# Ranking nanobody variants against UspA

The target is the universal stress protein UspA: MVRNILVPVDHSSQSTNALEYALEEYSDDNLTVLHVIDVNQIAMYGDEGYRFSEEYIQQLRNRAEELLERTRQTAADHGTVIETELETGPPIQTIHEYIDENDIDHVVMGSHGRSGASRILLGSVAEAVTRRSPVPVTIVR

The starting design is a nanobody (VHH) of 115 residues: QLQLVESGGGLVQAGGSMRLSCAASRNIGKPLVGWHRQAPGKQRELVAKILFEIIVYADSVKGRFTISRDNTKNTVYLQMNSLKVEDTAVYYCAAYNIASGQSYWGQGTQVTVSS

A model of the two together, with the target as the first chain:
Amino acid sequence: MVRNILVPVDHSSQSTNALEYALEEYSDDNLTVLHVIDVNQIAMYGDEGYRFSEEYIQQLRNRAEELLERTRQTAADHGTVIETELETGPPIQTIHEYIDENDIDHVVMGSHGRSGASRILLGSVAEAVTRRSPVPVTIVR
Amino acid sequence: QLQLVESGGGLVQAGGSMRLSCAASRNIGKPLVGWHRQAPGKQRELVAKILFEIIVYADSVKGRFTISRDNTKNTVYLQMNSLKVEDTAVYYCAAYNIASGQSYWGQGTQVTVSS
Repeated sequence: MVRNILVPVDHSSQSTNALEYALEEYSDDNLTVLHVIDVNQIAMYGDEGYRFSEEYIQQLRNRAEELLERTRQTAADHGTVIETELETGPPIQTIHEYIDENDIDHVVMGSHGRSGASRILLGSVAEAVTRRSPVPVTIVR
Repeated sequence: QLQLVESGGGLVQAGGSMRLSCAASRNIGKPLVGWHRQAPGKQRELVAKILFEIIVYADSVKGRFTISRDNTKNTVYLQMNSLKVEDTAVYYCAAYNIASGQSYWGQGTQVTVSS
């Protein structure tokens, strides 16, 4: 039985490492790369006039699509076709909902995201996903 | 094809209240949803928009209008209180699915506020 493996990614090098680990270790399984556009960061970084501008949201979407294209290219370089998914929402909640709704068997993720501090051993998203995950989680440094 | 249908418009006296609904023909996830309006001879303008828990209102309606969402019914509402003649317009619902990049617009519902 082929397993369904989820690899949440962001723009960090740690998520790239997680993807490469998954491509090597789960090459015979179904790999899905998920990126979540963090709606809470939209709320934090704009004034009221820019915060919901269609132009800014389109820029976020374009950057997310570029990230997912790079993950497809990385997989192709390993001889693997992956599924890529884009979602919008709070990252921790969105990852948990995806796990439940898509029959995910295992999660592989980086220890830190783009904004993680180097002196913290495990970033907040990775910690929360690991603590509450209904399936095994592999953390890749 | 996803379709958005507005309802609830009509004639109302100034100072009155009215609730508009925007129903999606199928589950659309959690898109950016907005209400826009176009008065006769005017450009279409944003009234309110909602993405998850984040809500933005046009200055002209703050404190009088409330946008809300019922995900179980795939419906977004616009509660309009303390209506003014200046609120007279065709009201349009719009949704933007950030993941797909697709935009959808309804056909509009007329709101007429009489003095």

Every structure and outcome here is computed, and none is measured in a lab. Numbering is sequential along each chain and follows no antibody scheme.

At the start, the binder's Leu32, Lys49, Leu51, Ile54 and Val56 gather around a target loop residue, Phe52. The binder has its own Phe52, in CDR2, which rests on target Val39, Thr88, Gly89 and Pro90. In CDR1, Lys30 forms a salt bridge with target Glu97. CDR3 lies along a target helix, where Tyr96 and Ile98 meet Ile57 and the backbone of residues 98 to 100 hydrogen-bonds to Arg61.

Each step mutates the parent sequence, the best design so far, and is compared with it.

## 1. K49I

Binder Lys49 lies against target Phe52 and hydrogen-bonds to its backbone. With isoleucine here the design ranks about the same, and the parent stays. Ile49 keeps the packing but loses the hydrogen bond, and binder Ile54 slips off the same ring. Nonpolar contact seems sufficient at position 49 in this setting.

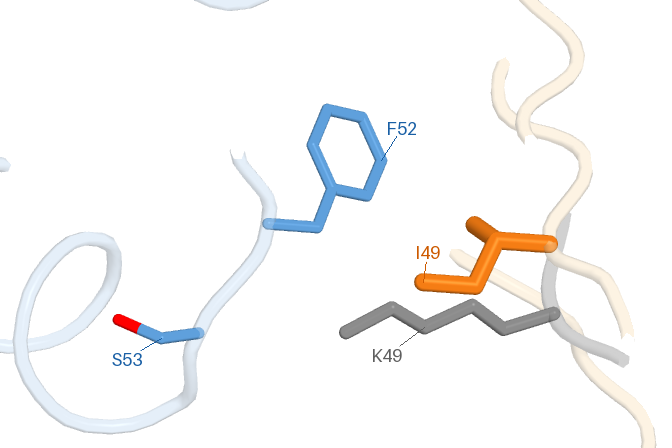
K49I beside target Phe52 and Ser53, with the old side chain gray, the new one orange and target residues blue. Throughout, dashed lines are the polar contacts of just the one model drawn; the text goes by what most predictions agree on, which may be fewer bonds.

## 2. G101R

Gly101 in CDR3 only grazes target Arg61. Arginine ranks far lower, yields no reliable pose and is dropped. A long, positive side chain may crowd the helix and repel Arg61.

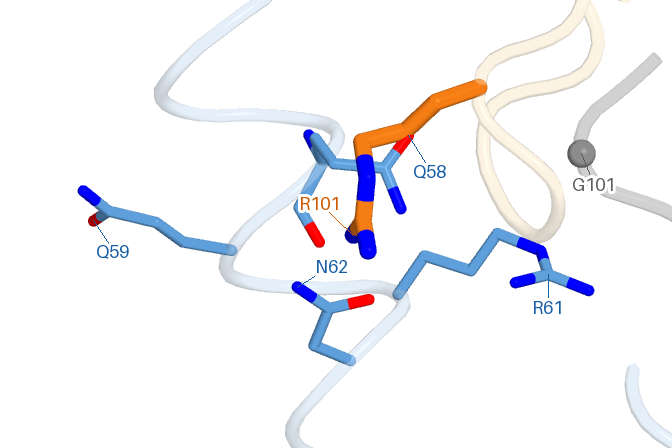
G101R laid onto the parent's pose, near target Gln58, Gln59, Arg61 and Asn62.

## 3. L51I+V56M

Binder Leu51 contacts target Val39 and Phe52, and binder Val56 shares that ring. The pair is predicted to impair binding severely and is discarded. The complex cannot be modelled with confidence. Both replacements remain hydrophobic, so shape may matter, though neither is tested alone.

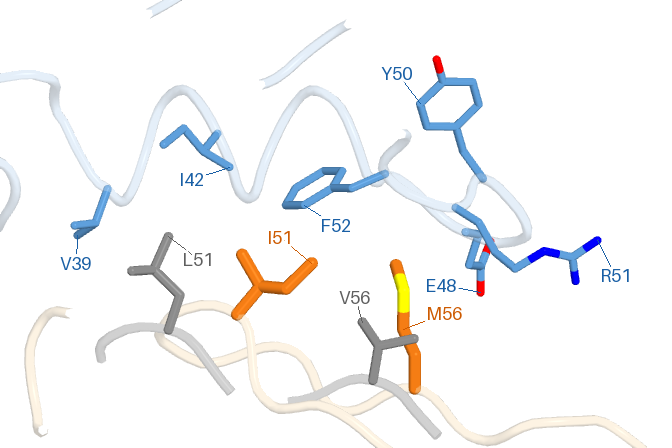
L51I+V56M among target Val39, Ile42, Tyr50, Arg51 and Phe52.

## 4. Y96S+I98M+A99V

In CDR3, Tyr96 touches target Ile57 and hydrogen-bonds to Gln58. Binder Ile98 and Ala99 rest on target Ile57 and Leu86, respectively, with their backbones bonded to Arg61. The variant is far inferior by the score, so the parent stands. No dependable pose emerges, and the loss cannot be assigned to any one mutation.

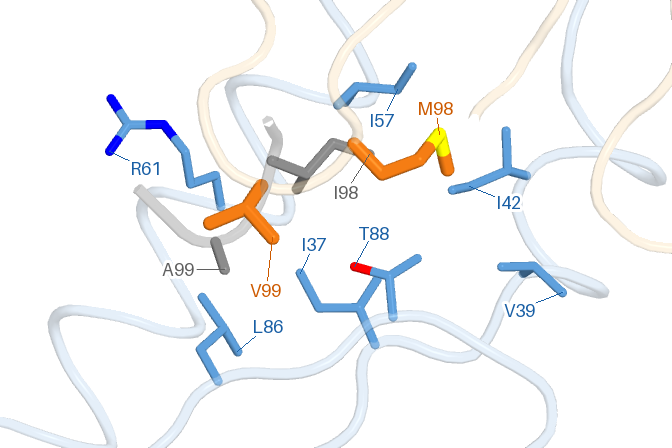
I98M+A99V with target Ile42, Ile57, Arg61, Leu86 and Thr88.

## 5. I54F

Ile54 in CDR2 sits against target Val39 and Phe52. Predicted affinity increases with phenylalanine, and this becomes the parent sequence.

Phe54 keeps both partners and also reaches target Ala43 and Tyr50. The larger ring probably fills more of the hydrophobic surface between helix and loop. Elsewhere, target Glu54 gains contact with binder Leu32 and a salt bridge to Lys49, while binder Phe52 leaves target Pro90.

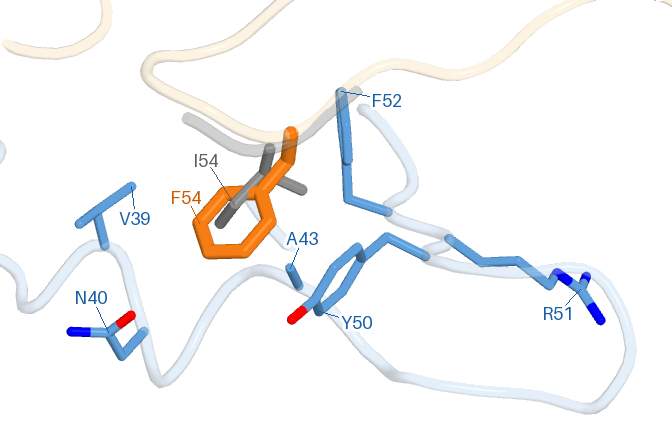
I54F with target Val39, Ala43, Tyr50 and Phe52.

## 6. K49L

Binder Lys49 now pairs with target Glu54 as well as engaging the ring and backbone of target Phe52. The leucine variant ranks much lower, has no trustworthy pose and is set aside. Lost polar contacts may contribute, but isoleucine is tolerated in step 1, so leucine's shape or the changed parent could matter as much.

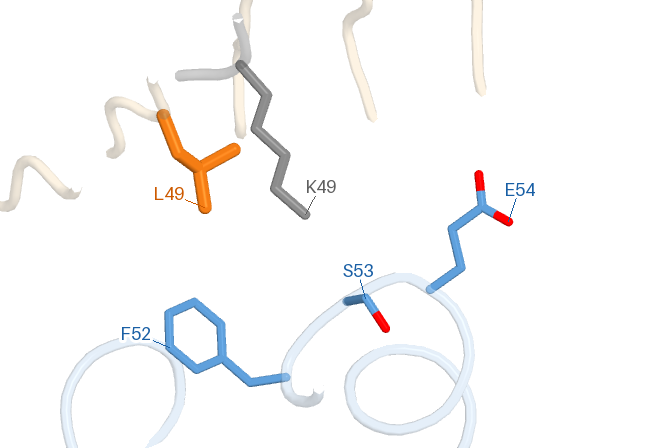
K49L next to target Phe52, Ser53 and Glu54.

## 7. L32R+V56M+S100Q

Binder Leu32 touches target Phe52 and Glu54, Val56 meets the same ring, and the Ser100 backbone bonds to target Arg61. Predicted affinity decreases sharply, and the parent is kept. The binder's placement is uncertain. Arginine may bring an unwelcome charge into the hydrophobic cluster, although V56M, shared with step 3, is also a suspect.

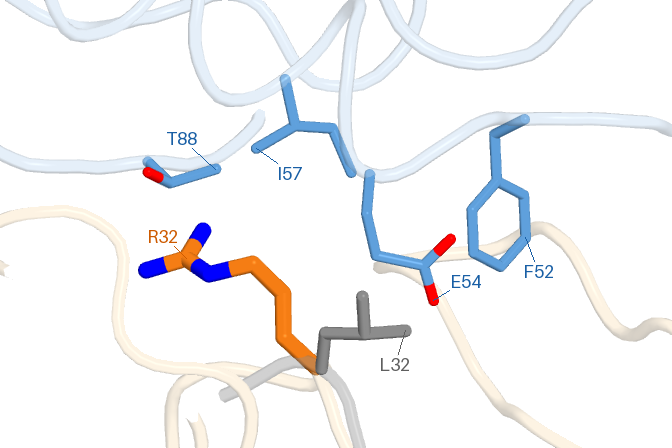
L32R laid onto the parent's pose, with target Phe52, Glu54, Ile57 and Thr88.

## 8. S100K

Ser100 in CDR3 holds target Arg61 through its backbone. Lysine is superior by the score and is carried forward.

Lys100 makes the same bond and finds no new partner. Binder Phe52 regains target Pro90 and binder Ala99 reaches Glu87, while target Glu54 loses its contacts with Leu32 and Lys49. A small resettling of the loops may be responsible, since the lysine's own contacts do not explain the gain.

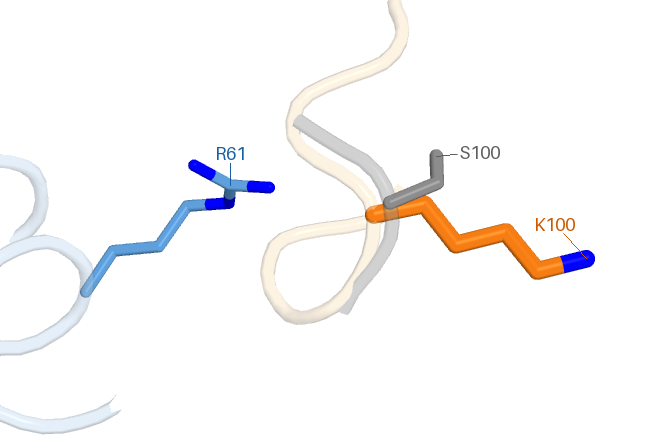
S100K beside target Arg61.

## 9. G101W

Binder Gly101 still makes only faint contact with target Arg61. Tryptophan is predicted to impair binding greatly and is rejected, with no convincing pose. A neutral side chain fares as poorly as arginine does in step 2, suggesting limited room or a need for glycine's flexible backbone.

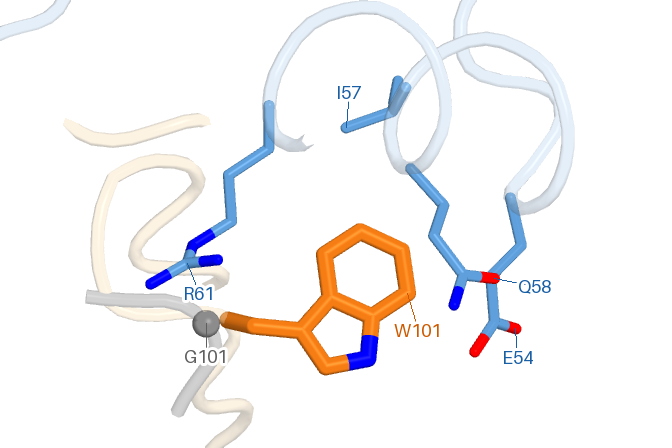
G101W with target Glu54, Ile57, Gln58 and Arg61.

## 10. Y96I+I98M+A99Q

Binder Tyr96 by now only brushes target Ile57, Gln58 and Arg61. Ile98 rests on target Ile57, Ala99 rests on Leu86 and Glu87, and both backbones bond to Arg61. The combination ranks lower and is not kept.

The pose shifts. Ile96 meets target Phe52, Glu54 and Ile57, and Met98 adds Ile42 and Thr88, but Gln99 loses the strand contacts. Framework His36 and Leu46 take over target Phe52 from binder Lys49, Leu51 and Val56. The new contacts apparently do not repay the loss of this CDR2 grip.

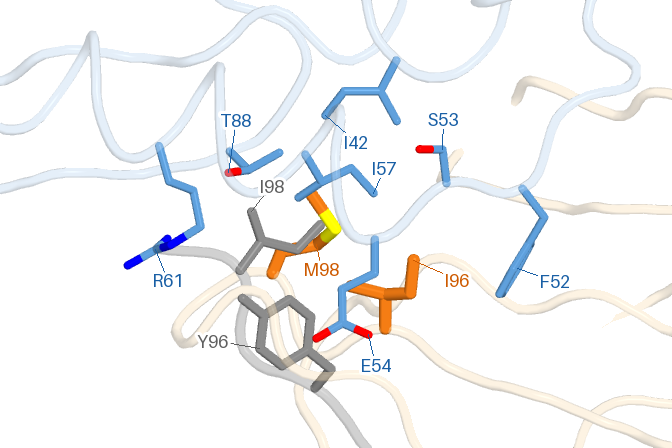
Y96I+I98M among target Ile42, Phe52, Glu54, Ile57, Arg61 and Thr88.

## 11. P31M+I55T

Binder Pro31 has no lasting target contact, and Ile55 just skims target Tyr50. Together the mutations are predicted to improve binding, and both enter the parent sequence.

Neither new side chain engages the target firmly. However, binder Lys30 adds a salt bridge to target Glu87, and Val56 reaches target Arg51. The effect is probably indirect, perhaps through loop shape, and the two contributions cannot be separated.

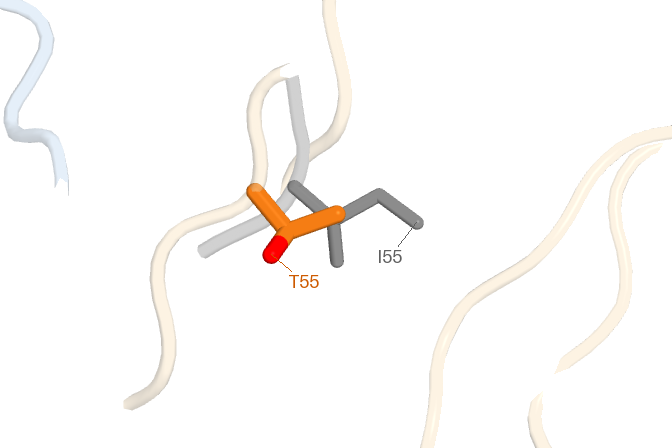
I55T, with no target residue near enough to be drawn.

## 12. F52T+K100R+G101W

Binder Phe52 covers target Val39, Thr88, Gly89 and Pro90, while Lys100 bonds to target Arg61 and Gly101 lies at its edge. This variant ranks far lower and is abandoned without a credible pose. G101W is damaging alone in step 9, so the cost of removing the binder's ring remains unknown.

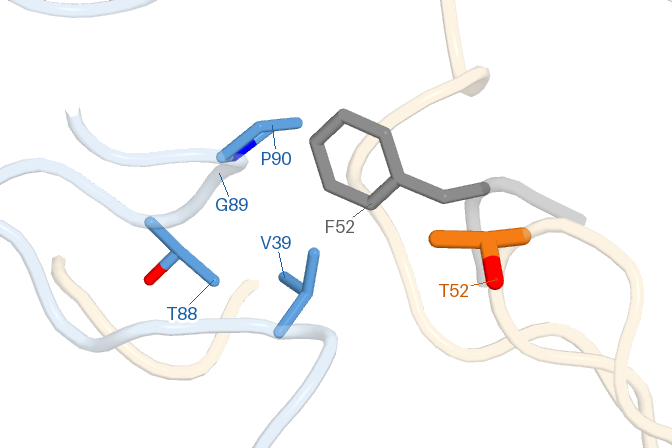
F52T facing target Val39, Thr88, Gly89 and Pro90.

## 13. V56L

Val56 in CDR2 leans on target Arg51 and Phe52. Predicted affinity is essentially unchanged with leucine, so valine stays. Leu56 keeps the ring contact and gives up Arg51, which suggests some tolerance for a slightly larger aliphatic side chain.

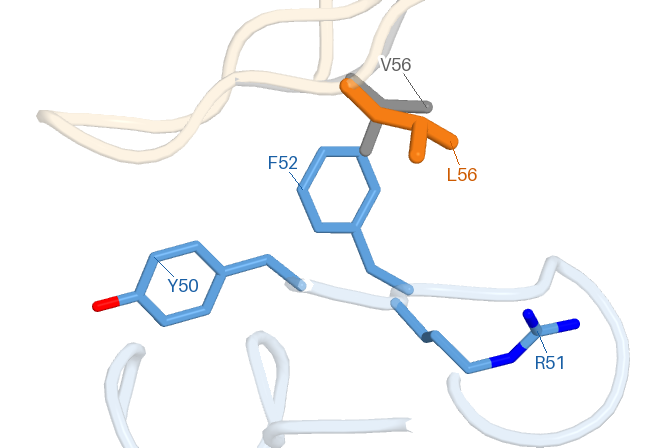
V56L beside target Tyr50, Arg51 and Phe52.

## 14. F54Y+I98Y+K100E

Binder Phe54 sits among target Val39, Ala43, Tyr50 and Phe52. Ile98 touches target Ile57 and, like Lys100, bonds to Arg61 through its backbone. By the score the result is greatly inferior, and the parent is unchanged.

Tyr54 hydrogen-bonds to target Asn40 but loses Tyr50, and Tyr98 adds target Thr88. Glu100 loses the Arg61 bond, despite its opposite charge, and binder Ala99 lifts off Leu86 and Glu87. A poorly seated CDR3 is a plausible cause, though no mutation is isolated.

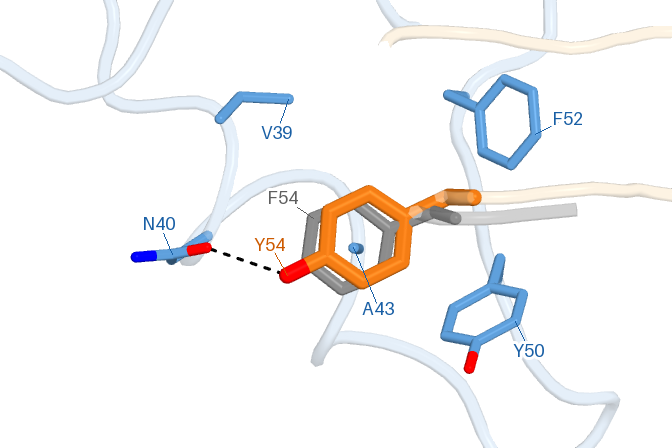
F54Y with target Val39, Asn40, Ala43, Tyr50 and Phe52.

## 15. L32W

Leu32 in CDR1 flanks target Phe52. Tryptophan brings a large decrease in predicted affinity and is dropped. Trp32 still touches the ring, but binder Leu51 no longer does, Lys49 loses its hydrogen bond, and Val56 leaves target Arg51. The bulky indole seems to push its neighbours out of place.

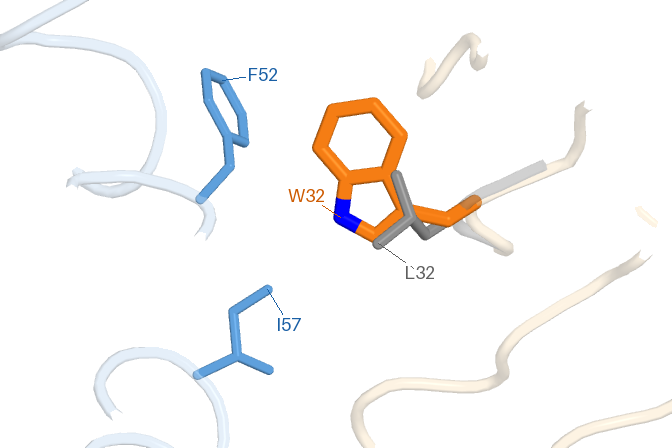
L32W near target Phe52 and Ile57.

## 16. G29K+K30H+T55I

Binder Gly29 has no stable contact, Lys30 pairs with target Glu87 and Glu97, and Thr55 lightly touches target Tyr50 and Phe52. The variant ranks higher and becomes the parent sequence, returning position 55 to isoleucine.

Lys29 takes over the Glu97 salt bridge. His30 lies on target Thr94 and hydrogen-bonds to Glu97 and the Thr88 backbone, while Ile55 has no regular partner. Binder Ile98 gains target Ile42, binder Phe52 leaves Thr88, and Lys49 loses its hydrogen bond. The richer polar network in CDR1 probably helps, but the credit belongs to the set.

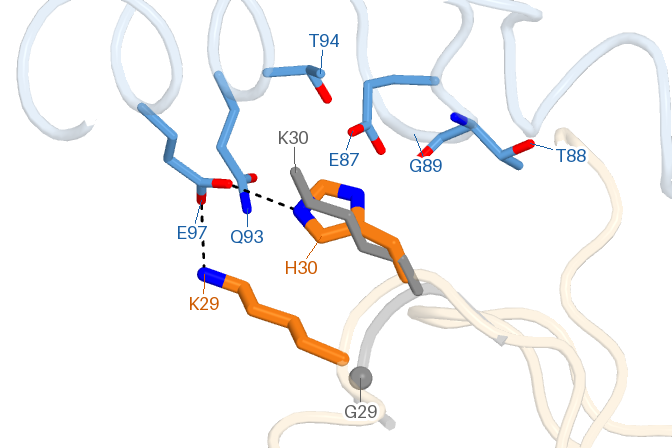
G29K+K30H with target Glu87, Thr88, Thr94 and Glu97.

## 17. Q102E

Gln102 in CDR3 makes no persistent contact with the target. Glutamate ranks level with it and is not adopted. Glu102 also lacks a partner, which likely explains why the added charge matters little.

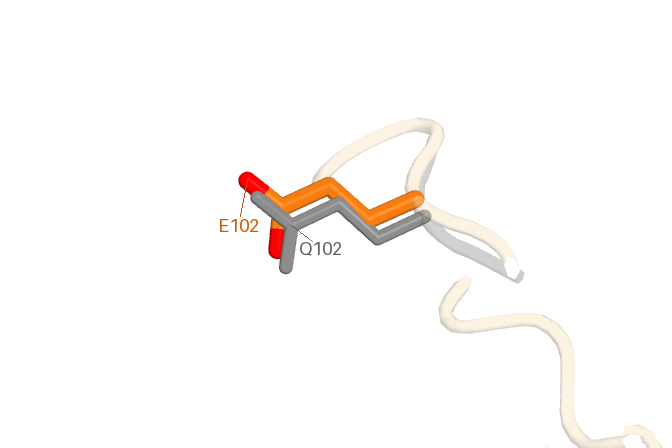
Q102E, with no target residue within drawing range.

## 18. G101R

In the current parent, binder Gly101 remains at the fringe of target Arg61. Arginine is predicted to impair binding, and glycine is retained. This time a pose is available, with Arg101 pressed against Arg61 and their positive charges close. Repulsion probably adds to the problem of size or flexibility suggested by tryptophan.

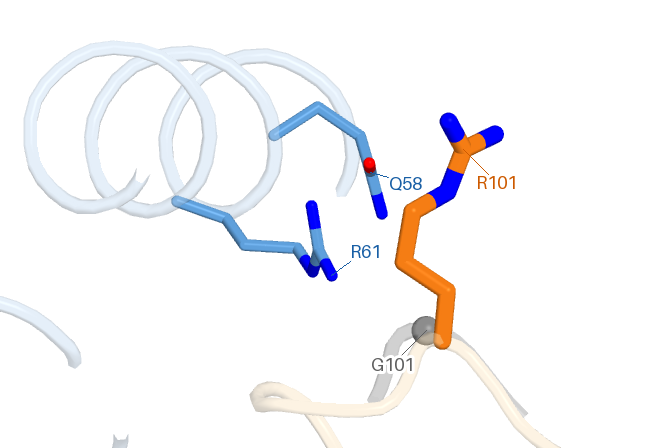
G101R beside target Gln58 and Arg61.

## The highest-ranked design

The best design comes from step 16 and carries G29K+K30H+P31M+I54F+S100K: QLQLVESGGGLVQAGGSMRLSCAASRNIKHMLVGWHRQAPGKQRELVAKILFEFIVYADSVKGRFTISRDNTKNTVYLQMNSLKVEDTAVYYCAAYNIAKGQSYWGQGTQVTVSS

It ranks far higher than the start, and its interface is predicted with confidence. At the margin, framework Lys62 forms a salt bridge with target Glu48, although binder Asp59 places a like charge nearby.

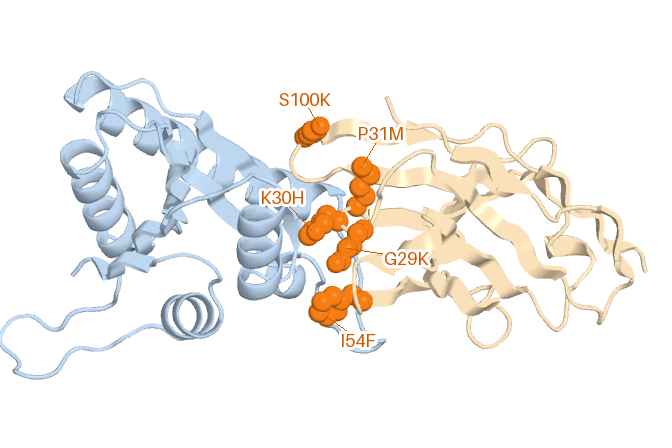
The final complex, with the target pale blue, the binder pale orange and side chains that differ from the start as orange spheres.

## What UspA wants from a binder

The predictions favor a closely fitted, largely hydrophobic collar around target Phe52, built from binder Leu32, Lys49, Leu51, Phe54 and Val56. Phenylalanine suits position 54, where it spans target Val39, Ala43 and Tyr50, while the binder's Phe52 covers Gly89 and Pro90.

In CDR1, they favor a positive charge at 29 together with a hydrogen-bonding histidine at 30, both facing target Glu97. In CDR3, they favor aliphatic Ile98 against target Ile42 and Ile57 with its backbone bonded to Arg61, a small Ala99 against Leu86 and Glu87, and lysine at 100.

Binder positions 56 and 102 tolerate leucine and glutamate, respectively. The changes to avoid, by these predictions, are tryptophan at 32, leucine at 49, large side chains in place of Gly101, and combinations that pull CDR2 off target Phe52.